# An antibody Fv against a DUF1883 protein from Propionispira

A surface that mixes exposed hydrophobic side chains with polar groups poses an awkward problem: a binder has to cover the greasy parts without leaving the polar ones buried and unpaired. This site on the DUF1883 domain-containing protein from Propionispira was such a surface, with a short helix, a loop and nearby strands setting methionine, leucine and aromatic rings among serines and aspartates.

Target sequence: MNFIKYDLGPVAGGNKVRVTLDIQANVMLMDRMNFSLYNDSLAFKYFGGYYKNSPVTIDVPDTDHWYVIIDLGGAAGPVKTTCSVIS

Starting Fv: VH: QVQLQQSGGGSVKPGGSLKLSCSASGFTISDSHFSWVRQTPEKRLEWVASMLQGGDTLYPDTVKGRFTISRDTVKNIVYLQMSSLRSEDTAMYYCVRYRRSYRYWGQGTTVTVSS VL: DVLLTQTPLSLPVSLGEQASISCRSSQSLFQFGGFHFLEWYLQKPGQSPKLLIYKASYRASGVPDRFSGSGSGTDFTLKISRVEAEDLGIYYCFQSGYFPHTFGGGTKLEIK

Co-folded model of the target and the binder:
């Protein structure tokens, strides 16, 4: 199971995450606990969803350590992405 | 080699207590999610406790307040403390480690609660 | 609570035949992001359960390709394309998408 991970570190609530994609994908903002659940194929909570269009913007709900995960849902192939925190 | 060796089962009367042990080798337990799953004499499987990698614990209402999952990271052991035991708690108890796409089950420990 | 109903309860087959086991959920297991946290296990006599399928359709490491999982929403199926003697035992489905986590009642696969 392959995914792209952006480790954003501490991000204040109220900021946004901006993601660019060249292919449709799941784009998921998650905290440390939920990333460990995702990584172990267990049910997890996240913000975001499946996106067909770029750019993707996701609100950061709380100040915490955040990750962005980009997952093709089992599909393979090259994908070009960027991820940044904006206010 | 990842191994989960269980112990601590036995027979008790209703209202009694037992502490089950799940001794881990081949990995450090603080890096893993764990669950306890029991199998009744009727062969039904029931989830009864989880400990997340970060230490958070989860229980179904059927055992909440009576069962406690805990761990000793020095001895590398996961425990299930069971108290106020009822006849309905009679089962084979398994410890389960979660790692990526793997699910590692111990050999099982029998608990019998009868008058 | 999410109830998982397995059918059939008992499935007699001849070696080499296809077997198909159904698991139906009392509510949709379609989670955020399109994941179905539904697993299939085999418990052989005298053994602990072993994972066969996770996330509804992904085969666990070391599981023969004659096992496949499919389905979405409330309806899930485990298929065995050619049953072998080592496949005999009780099959369980399991969901971890909703609290409390729940198992199906089991399907016993046995030789005619």
């Amino acid at each position: 199971m392959n995914f792209i991970k952006y480790d954003l570190g501490p991000v204040a609530g109220g900021n946004k995450v901006r993601v660019t994609l060249d292919i449709q994908a799941n784009v998921m903002l998650m905290d440390r606990m939920n990333f460990s659940l995702y990584n172990d194929s267990l049910a997890f909570k996240y913000f975001g969803g499946y996106y067909k269009n770029s750019p993707v913007t996701i609100d950061v709900p709380d100040t915490d350590h955040w990750y962005v995960i980009i997952d093709l849902g089992g599909a393979a192939g090259p994908v070009k992405t960027t991820c940044s925190v904006i206010s | 080699q990842v191994q989960l060796q269980q112990s601590g089962g036995g027979s008790v009367k209703p209202g009694g207590s037992l502490k089950l042990s799940c001794s881990a080798s081949g990995f450090t337990i603080s890096d893993s999610h764990f669950s306890w799953v029991r199998q009744t004499p009727e062969k039904r499987l029931e989830w009864v406790a989880s400990m997340l990698q970060g230490g958070d614990t989860l229980y179904p209402d059927t055992v909440k307040g009576r069962f406690t999952i805990s761990r000793d990271t020095v001895k590398n052991i996961v425990y299930l403390q069971m108290s106020s035991l009822r006849s309905e708690d009679t089962a084979m108890y398994y410890c389960v480690r979660y790692r990526r796409s793997y699910r590692y089950w111990g050999q099982g420990t029998t608990v019998t609660v009868s008058s | 609570d999410v109830l998982l109903t397995q059918t059939p309860l008992s499935l007699p087959v001849s070696l080499g035949e296809q077997a198909s086991i159904s698991c139906r959920s009392s509510q949709s297991l379609f989670q955020f992001g399109g994941f179905h946290f539904l697993e299939w296990y085999l418990q052989k006599p005298g053994q602990s359960p072993k994972l066969l399928i996770y996330k509804a359709s992904y085969r666990a490491s070391g599981v023969p390709d004659r096992f496949s999982g499919s389905g979405s929403g409330t309806d899930f199926t485990l298929k065995i394309s050619r049953v072998e003697a080592e496949d005999l035992g009780i099959y369980y489905c399991f969901q971890s998408g909703y609290f409390p986590h729940t198992f199906g009642g089991g399907t016993k696969l046995e030789i005619k």

All structures and outcomes here were computed, and none has been tested by experiment. Binder residues carry H: or L: for the heavy or light chain, and target residues have no prefix. Numbering is sequential along each chain, without an antibody scheme. Each design was made from, and compared with, the best one so far, which I call the template.

## CDR-H3 and CDR-L1 at the end of the helix

With H:R100P, the predicted interaction with the target suffered badly. H:R100 had hydrogen-bonded to N39 and used its backbone to bond to D40 and S41, whereas the variant could not be placed reliably. Proline lacks an amide hydrogen and restricts the main chain, so it probably disrupted the way CDR-H3 met the helix end.

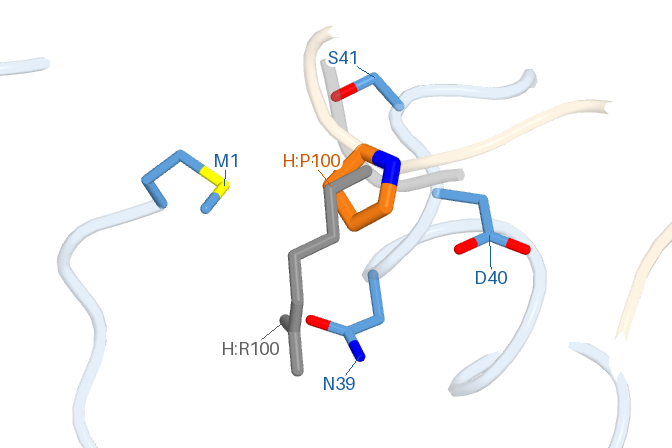
H:R100P beside M1, N39, D40 and S41, with the old side chain in gray, the new one in orange and target residues in blue. These views use one predicted model apiece and draw its polar contacts as dashes; some don't hold up in repeat predictions, and the text doesn't count them.

The L:F37Y variant lost predicted affinity. Either ring lay against S41, L42, A43 and F44, but nearby L:F35 lost its contact with M28. The added hydroxyl found no hydrogen bond on the target and may have been costly to bury.

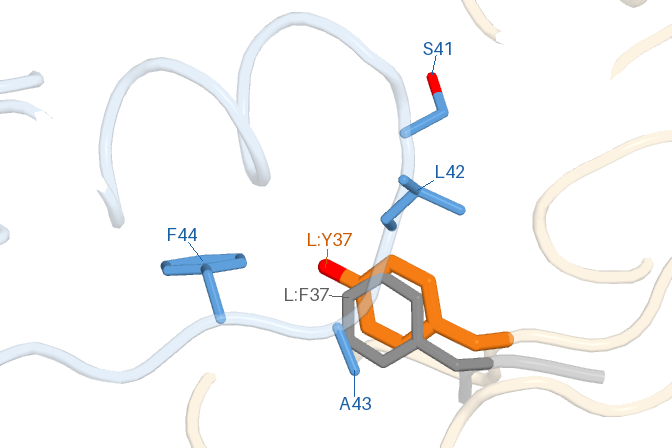
L:F37Y against the target loop of S41, L42, A43 and F44.

## CDR-H2 along the helix

I'd call H:Q53Y with H:G54D a winner for predicted binding. The glutamine had only grazed S36, and the glycine had made no lasting contact. Now H:Y53 rested on M33 and S36, and H:D54 also reached M33. Covering more of the helix, especially its methionine, plausibly explained the gain, though I couldn't divide the credit. Both mutations entered the template.

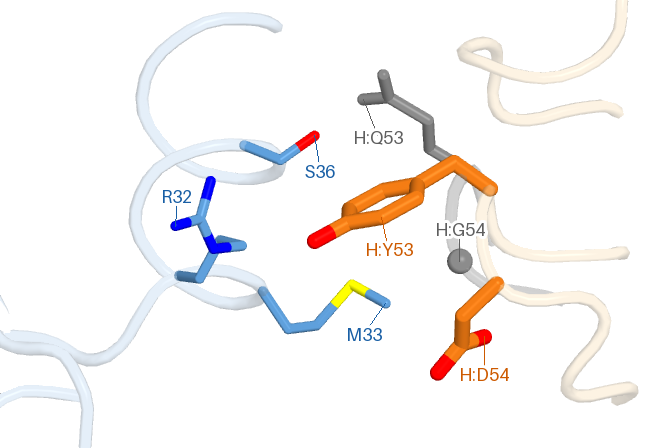
H:Q53Y and H:G54D beside target residues R32, M33 and S36.

## The light chain around Y46 and the target loop

The modelled interaction benefited from L:F32G. The phenylalanine's packing against Y46 disappeared, while the backbone hydrogen bond to that residue survived. Losing a contact doesn't explain a gain, but glycine may have let CDR-L1 settle with less strain. This mutation was carried forward.

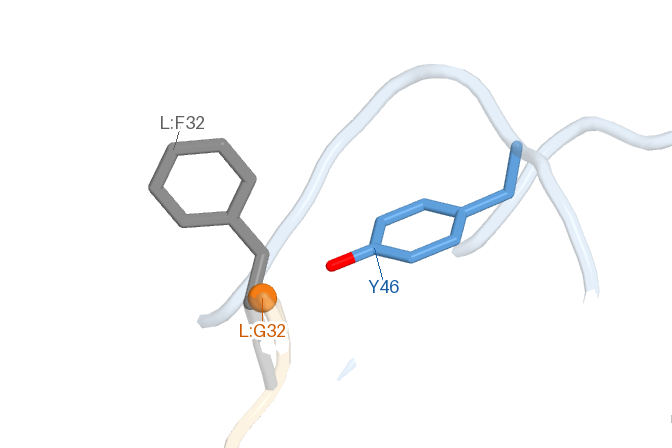
L:F32G next to target residue Y46.

The variant with L:G32I and L:G97K roughly kept its predicted affinity. L:I32 packed against N26, M28, Y46 and G49, but the backbone bonds from L:G32 and L:G33 to Y46 were lost. L:F35 gave up F44 and touched G73, L:Q31 picked up F44, and L:K97 only skimmed A43, as the glycine had. New packing seemed to balance lost hydrogen bonds, and the template stayed as it was.

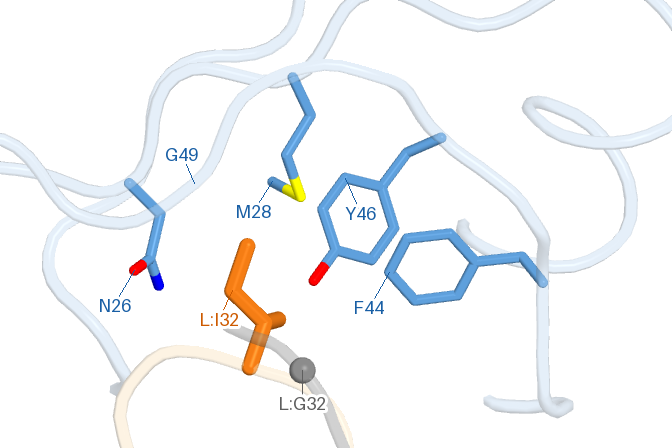
L:G32I among target residues N26, M28, F44, Y46 and G49.

L:F37Y, tried on the updated template, was a loser for predicted binding. The ring again covered S41 through F44, and this time no contact was lost elsewhere. That made the hydroxyl itself a likelier culprit than the earlier change at M28.

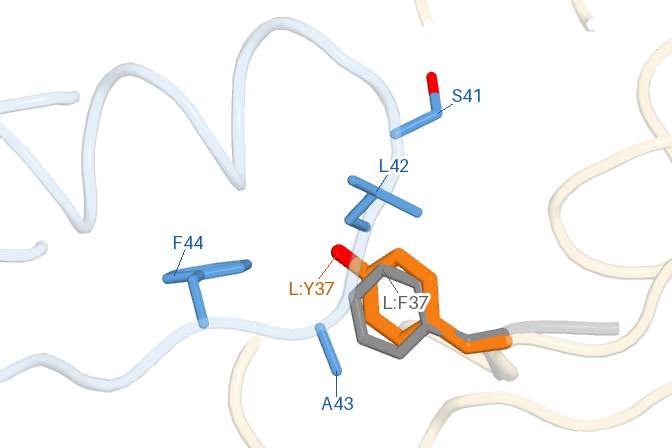
L:F37Y with target residues S41, L42, A43 and F44.

## Around L42 and S41

The computed interaction suffered with H:Y98I. Isoleucine still touched L42, and H:H33 gained a hydrogen bond to D40, but the H:R100 backbone lost its bond to S41. I suspect that a flat aromatic ring supported CDR-H3 in a way the branched side chain could not.

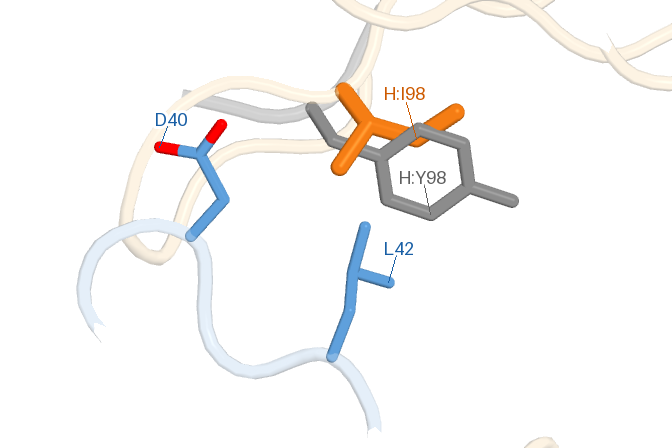
H:Y98I near target residues D40 and L42.

The L:K55E variant held about the same predicted affinity and was not adopted. Lysine had only brushed M1 and S41, while glutamate packed against S41 and hydrogen-bonded to it. Meanwhile the H:R100 backbone let go of S41, so the serine had in effect traded partners.

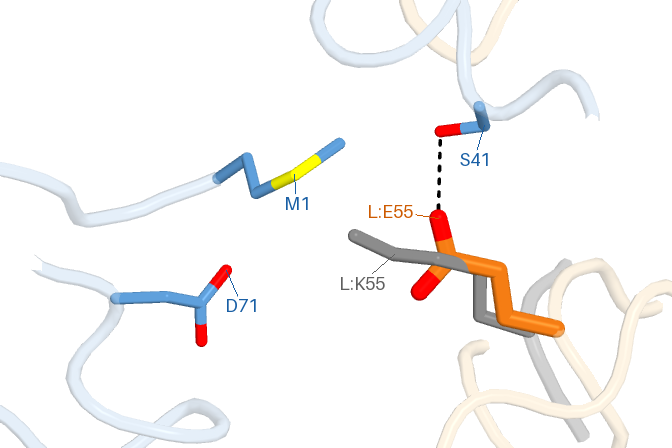
L:K55E with target residues M1, S41 and D71.

## CDR-L1 over the strands

I'd call L:G32F with L:F35Y neutral for predicted binding. The restored phenylalanine hardly reached Y46 and lacked the glycine's backbone bond to it, and L:G33 lost its bond to N26. L:Y35 kept the F44 contact, left M28 and hydrogen-bonded to D71. That bond may have offset the cost of the phenylalanine. The template was unchanged.

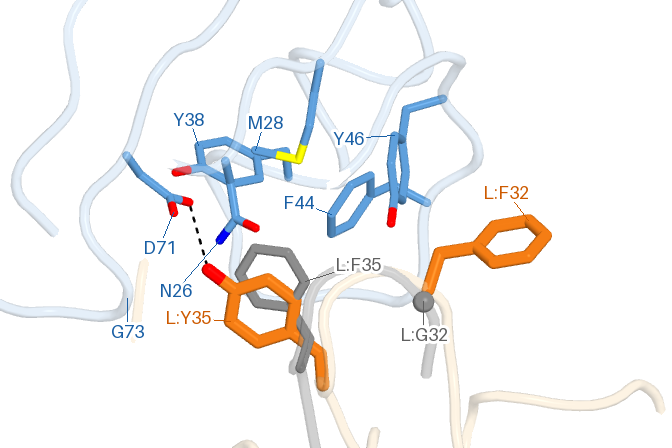
L:F35Y and L:G32F among target residues N26, M28, Y38, F44, Y46, D71 and G73.

## The helix end and its flanks

The predicted interaction suffered severely with H:R103S. The arginine had hydrogen-bonded to the backbone of D40 and S41, and without it no convincing binding mode emerged. Carbonyls exposed near a helix's C-terminal end suit a long, positively charged donor, and serine was presumably too short to reach them.

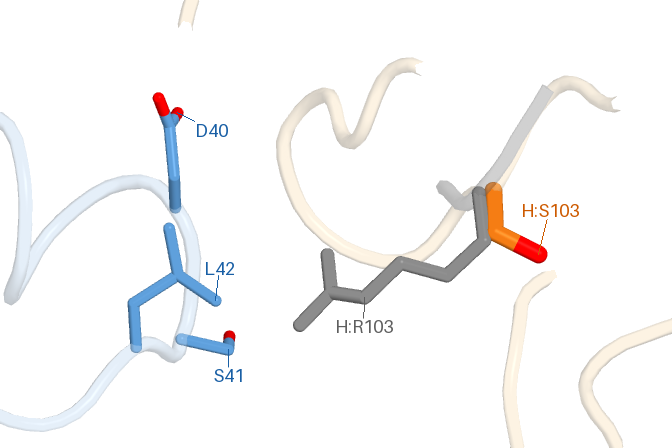
H:R103S, laid onto the template's pose, with target residues D40, S41 and L42.

The variant carrying H:L52I and H:R103Q lost a great deal of predicted affinity. In the template, H:L52 had rested on M33 and H:R103 had held the target backbone, but this design had no dependable placement. Given the serine result, I suspect that the shorter, neutral glutamine was no substitute for arginine, although the isoleucine could have contributed.

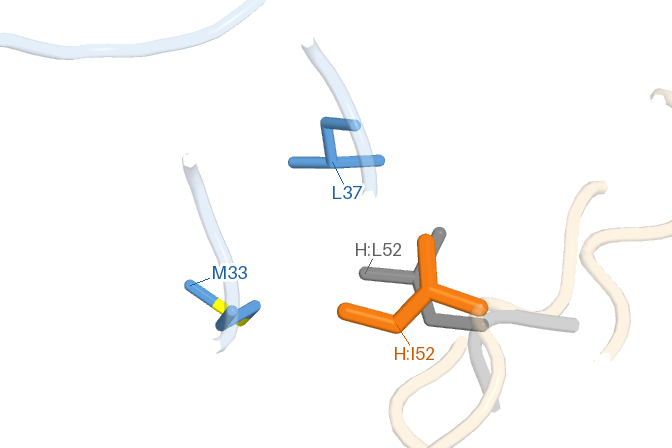
H:L52I beside target residues M33 and L37.

Together, H:Y98E, L:G33A and L:F35I were a heavy loser for modelled binding. The original residues had covered L42, made backbone bonds to N26 and Y46, and packed against M28 and F44, respectively. The variant's position was too uncertain to read contacts from. A charge beside L42, a stiffer CDR-L1 and the loss of aromatic rings were all plausible causes.

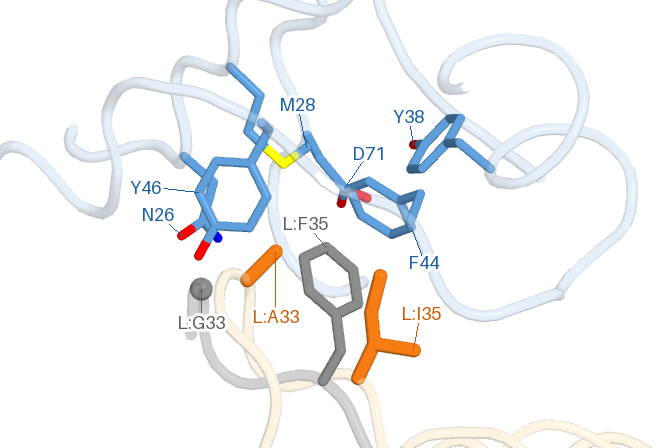
L:G33A and L:F35I with target residues N26, M28, Y38, F44, Y46 and D71.

## The helix face and D71

With H:Y53W, the computed interaction suffered. Tryptophan kept the tyrosine's packing on M33 and S36 and even added a hydrogen bond to S36, so the contacts didn't explain the loss. The larger ring may simply have fitted less comfortably.

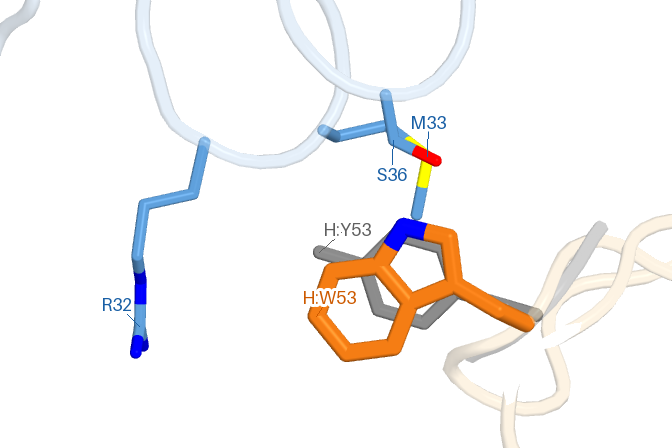
H:Y53W against target residues R32, M33 and S36.

The variant combining H:H33Y, H:L52N and L:F35Y gained predicted affinity. H:Y33 kept the histidine's packing on L37 and L42 but gave up its contacts with S36 and D40. H:Y53 took over those partners, hydrogen-bonding to D40 and the S36 backbone while also reaching L37, and H:N52 stayed on M33.

In the light chain, L:Y35 exchanged M28 and F44 for packing and a hydrogen bond with D71, a natural partner for a phenolic hydroxyl. The backbone bonds from L:G32 and L:G33 to Y46 were lost. A better-seated H:Y53 and the D71 bond could both have helped, but no mutation was tested alone. All three joined the template.

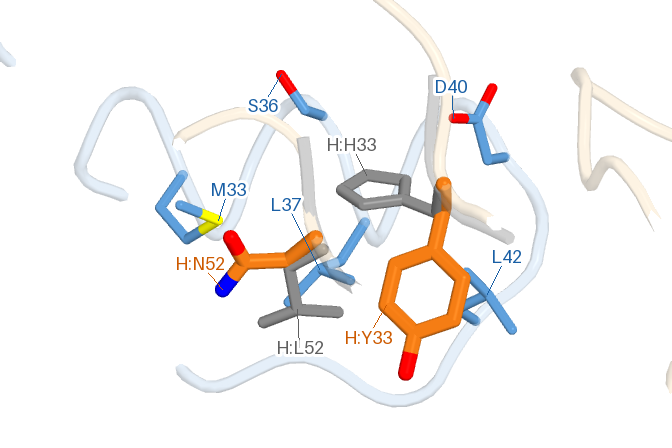
H:H33Y and H:L52N with target residues M33, S36, L37, D40 and L42.

## The target loop and the light-chain rim

I'd call the combination of L:Q31E, L:F37Y and L:Y58F neutral for predicted binding. L:E31 grazed Y46 where the glutamine had grazed A43, L:Y37 lost A43, and L:F58 lacked the tyrosine's faint contact with G73 and G74. L:F30 came onto A43 and F44, while L:Y35 switched from D71 to the G73 backbone. This rearrangement may have absorbed the cost seen earlier for L:F37Y. None of the mutations was kept.

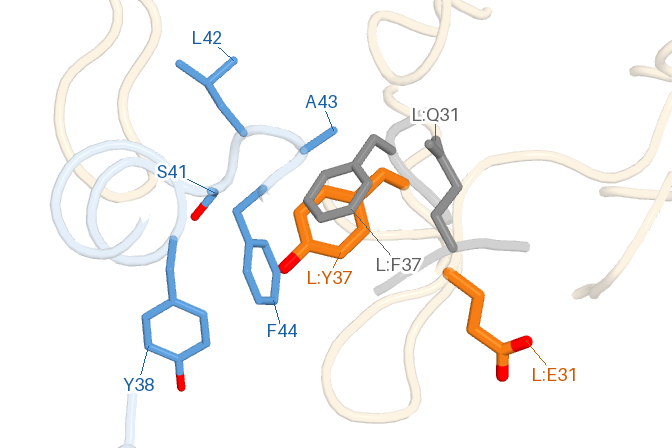
L:F37Y and L:Q31E near target residues Y38, S41, L42, A43 and F44.

The modelled interaction was essentially unaffected by L:G34I. The glycine had had no consistent partner, whereas isoleucine lay against N26 and M28, and L:G32 regained its backbone bond to Y46. The extra contacts brought no clear return, perhaps because replacing glycine strained the loop, and the template kept L:G34.

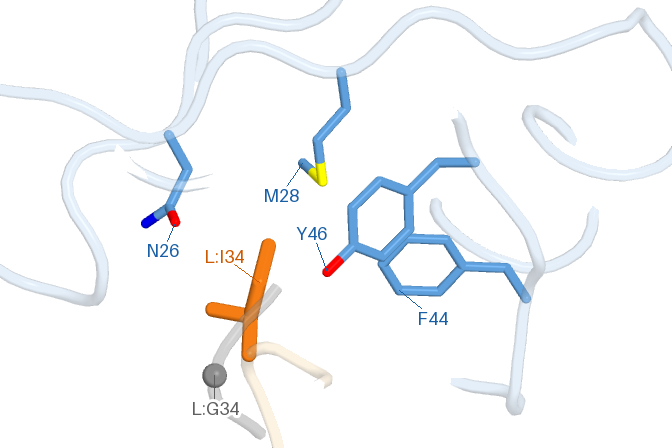
L:G34I beside target residues N26, M28, F44 and Y46.

The variant with H:Y98F and L:F37Y kept about the same predicted affinity. H:F98 still packed against L42, suggesting that the ring mattered more there than the hydroxyl. L:Y37 covered S41 through F44 as the phenylalanine had, and the contacts didn't show why it was tolerated here. Neither mutation was carried forward.

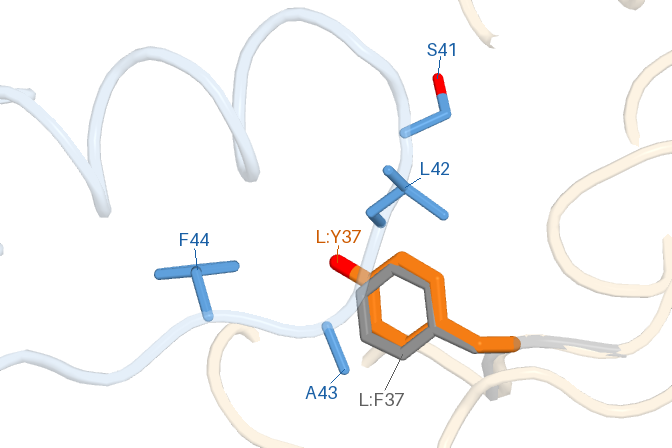
L:F37Y facing target residues S41, L42, A43 and F44.

The set of H:S101W, L:G33D and L:F37W was a loser for predicted binding by a wide margin. H:W101 barely reached M1 and S41, adding little to the serine's faint contact. L:D33 traded the glycine's backbone bond to N26 for one to Y46 and packed against F44 and Y46. L:G32 also bonded to Y46, but L:Y35 lost its packing on D71. L:W37 covered the same residues as the phenylalanine. Crowding by tryptophan or a carboxylate against aromatic rings might have been responsible, but the contacts didn't settle it.

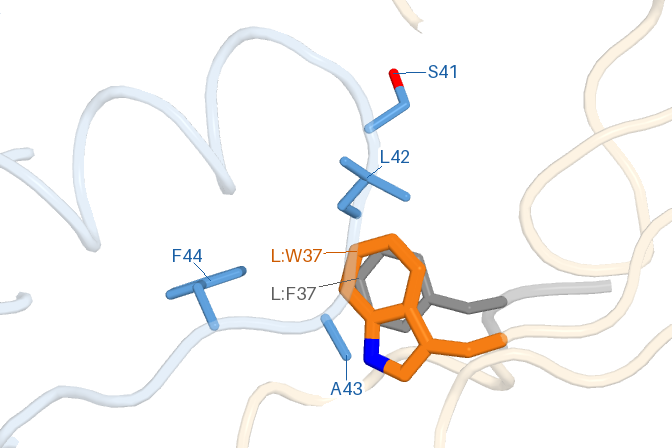
L:F37W against target residues S41, L42, A43 and F44.

## The whole interface

The best design carried H:H33Y, H:L52N, H:Q53Y, H:G54D, L:F32G and L:F35Y. It was predicted to bind far better than the starting Fv, and its interface was modelled with confidence.

Final Fv: VH: QVQLQQSGGGSVKPGGSLKLSCSASGFTISDSYFSWVRQTPEKRLEWVASMNYDGDTLYPDTVKGRFTISRDTVKNIVYLQMSSLRSEDTAMYYCVRYRRSYRYWGQGTTVTVSS VL: DVLLTQTPLSLPVSLGEQASISCRSSQSLFQGGGYHFLEWYLQKPGQSPKLLIYKASYRASGVPDRFSGSGSGTDFTLKISRVEAEDLGIYYCFQSGYFPHTFGGGTKLEIK

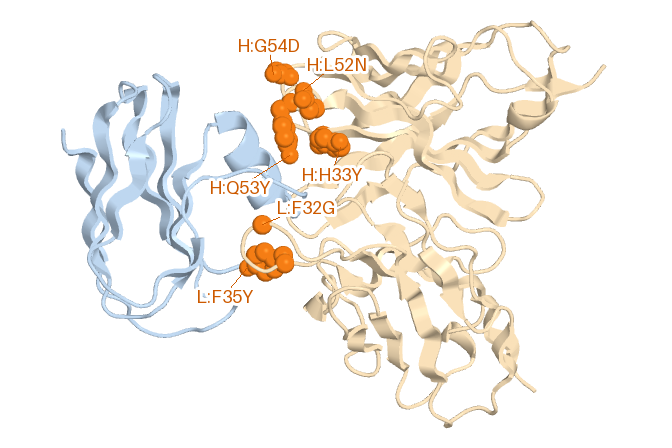
The final complex, with the target in pale blue, the binder in pale orange and side chains that differ from the start as orange spheres.

The predictions favored a binder that held the helix end at D40 and S41 through an arginine at H:103 and the backbone of H:R100. Around that polar anchor they favored aromatic rings: tyrosine at H:33 over L37 and L42, tyrosine or possibly phenylalanine at H:98 on L42, and phenylalanine at L:37 across S41 to F44.

Along the helix, the preferred arrangement had tyrosine at H:53 both packing and hydrogen-bonding, with H:N52 and H:D54 against M33. On the strand side it had a glycine-rich CDR-L1, with L:G33 bonding to N26 and tyrosine at L:35 meeting D71. Of the adopted mutations, only L:F32G was shown to help on its own.

The changes to avoid, by these predictions, were proline at H:100, a shorter neutral residue at H:103, a non-aromatic residue at H:98 and tryptophan at H:53. No design that enlarged L:F37 came out ahead. Extra contacts at the rim often came at the expense of existing ones, so a new contact was best judged by what the rest of the interface gave up for it.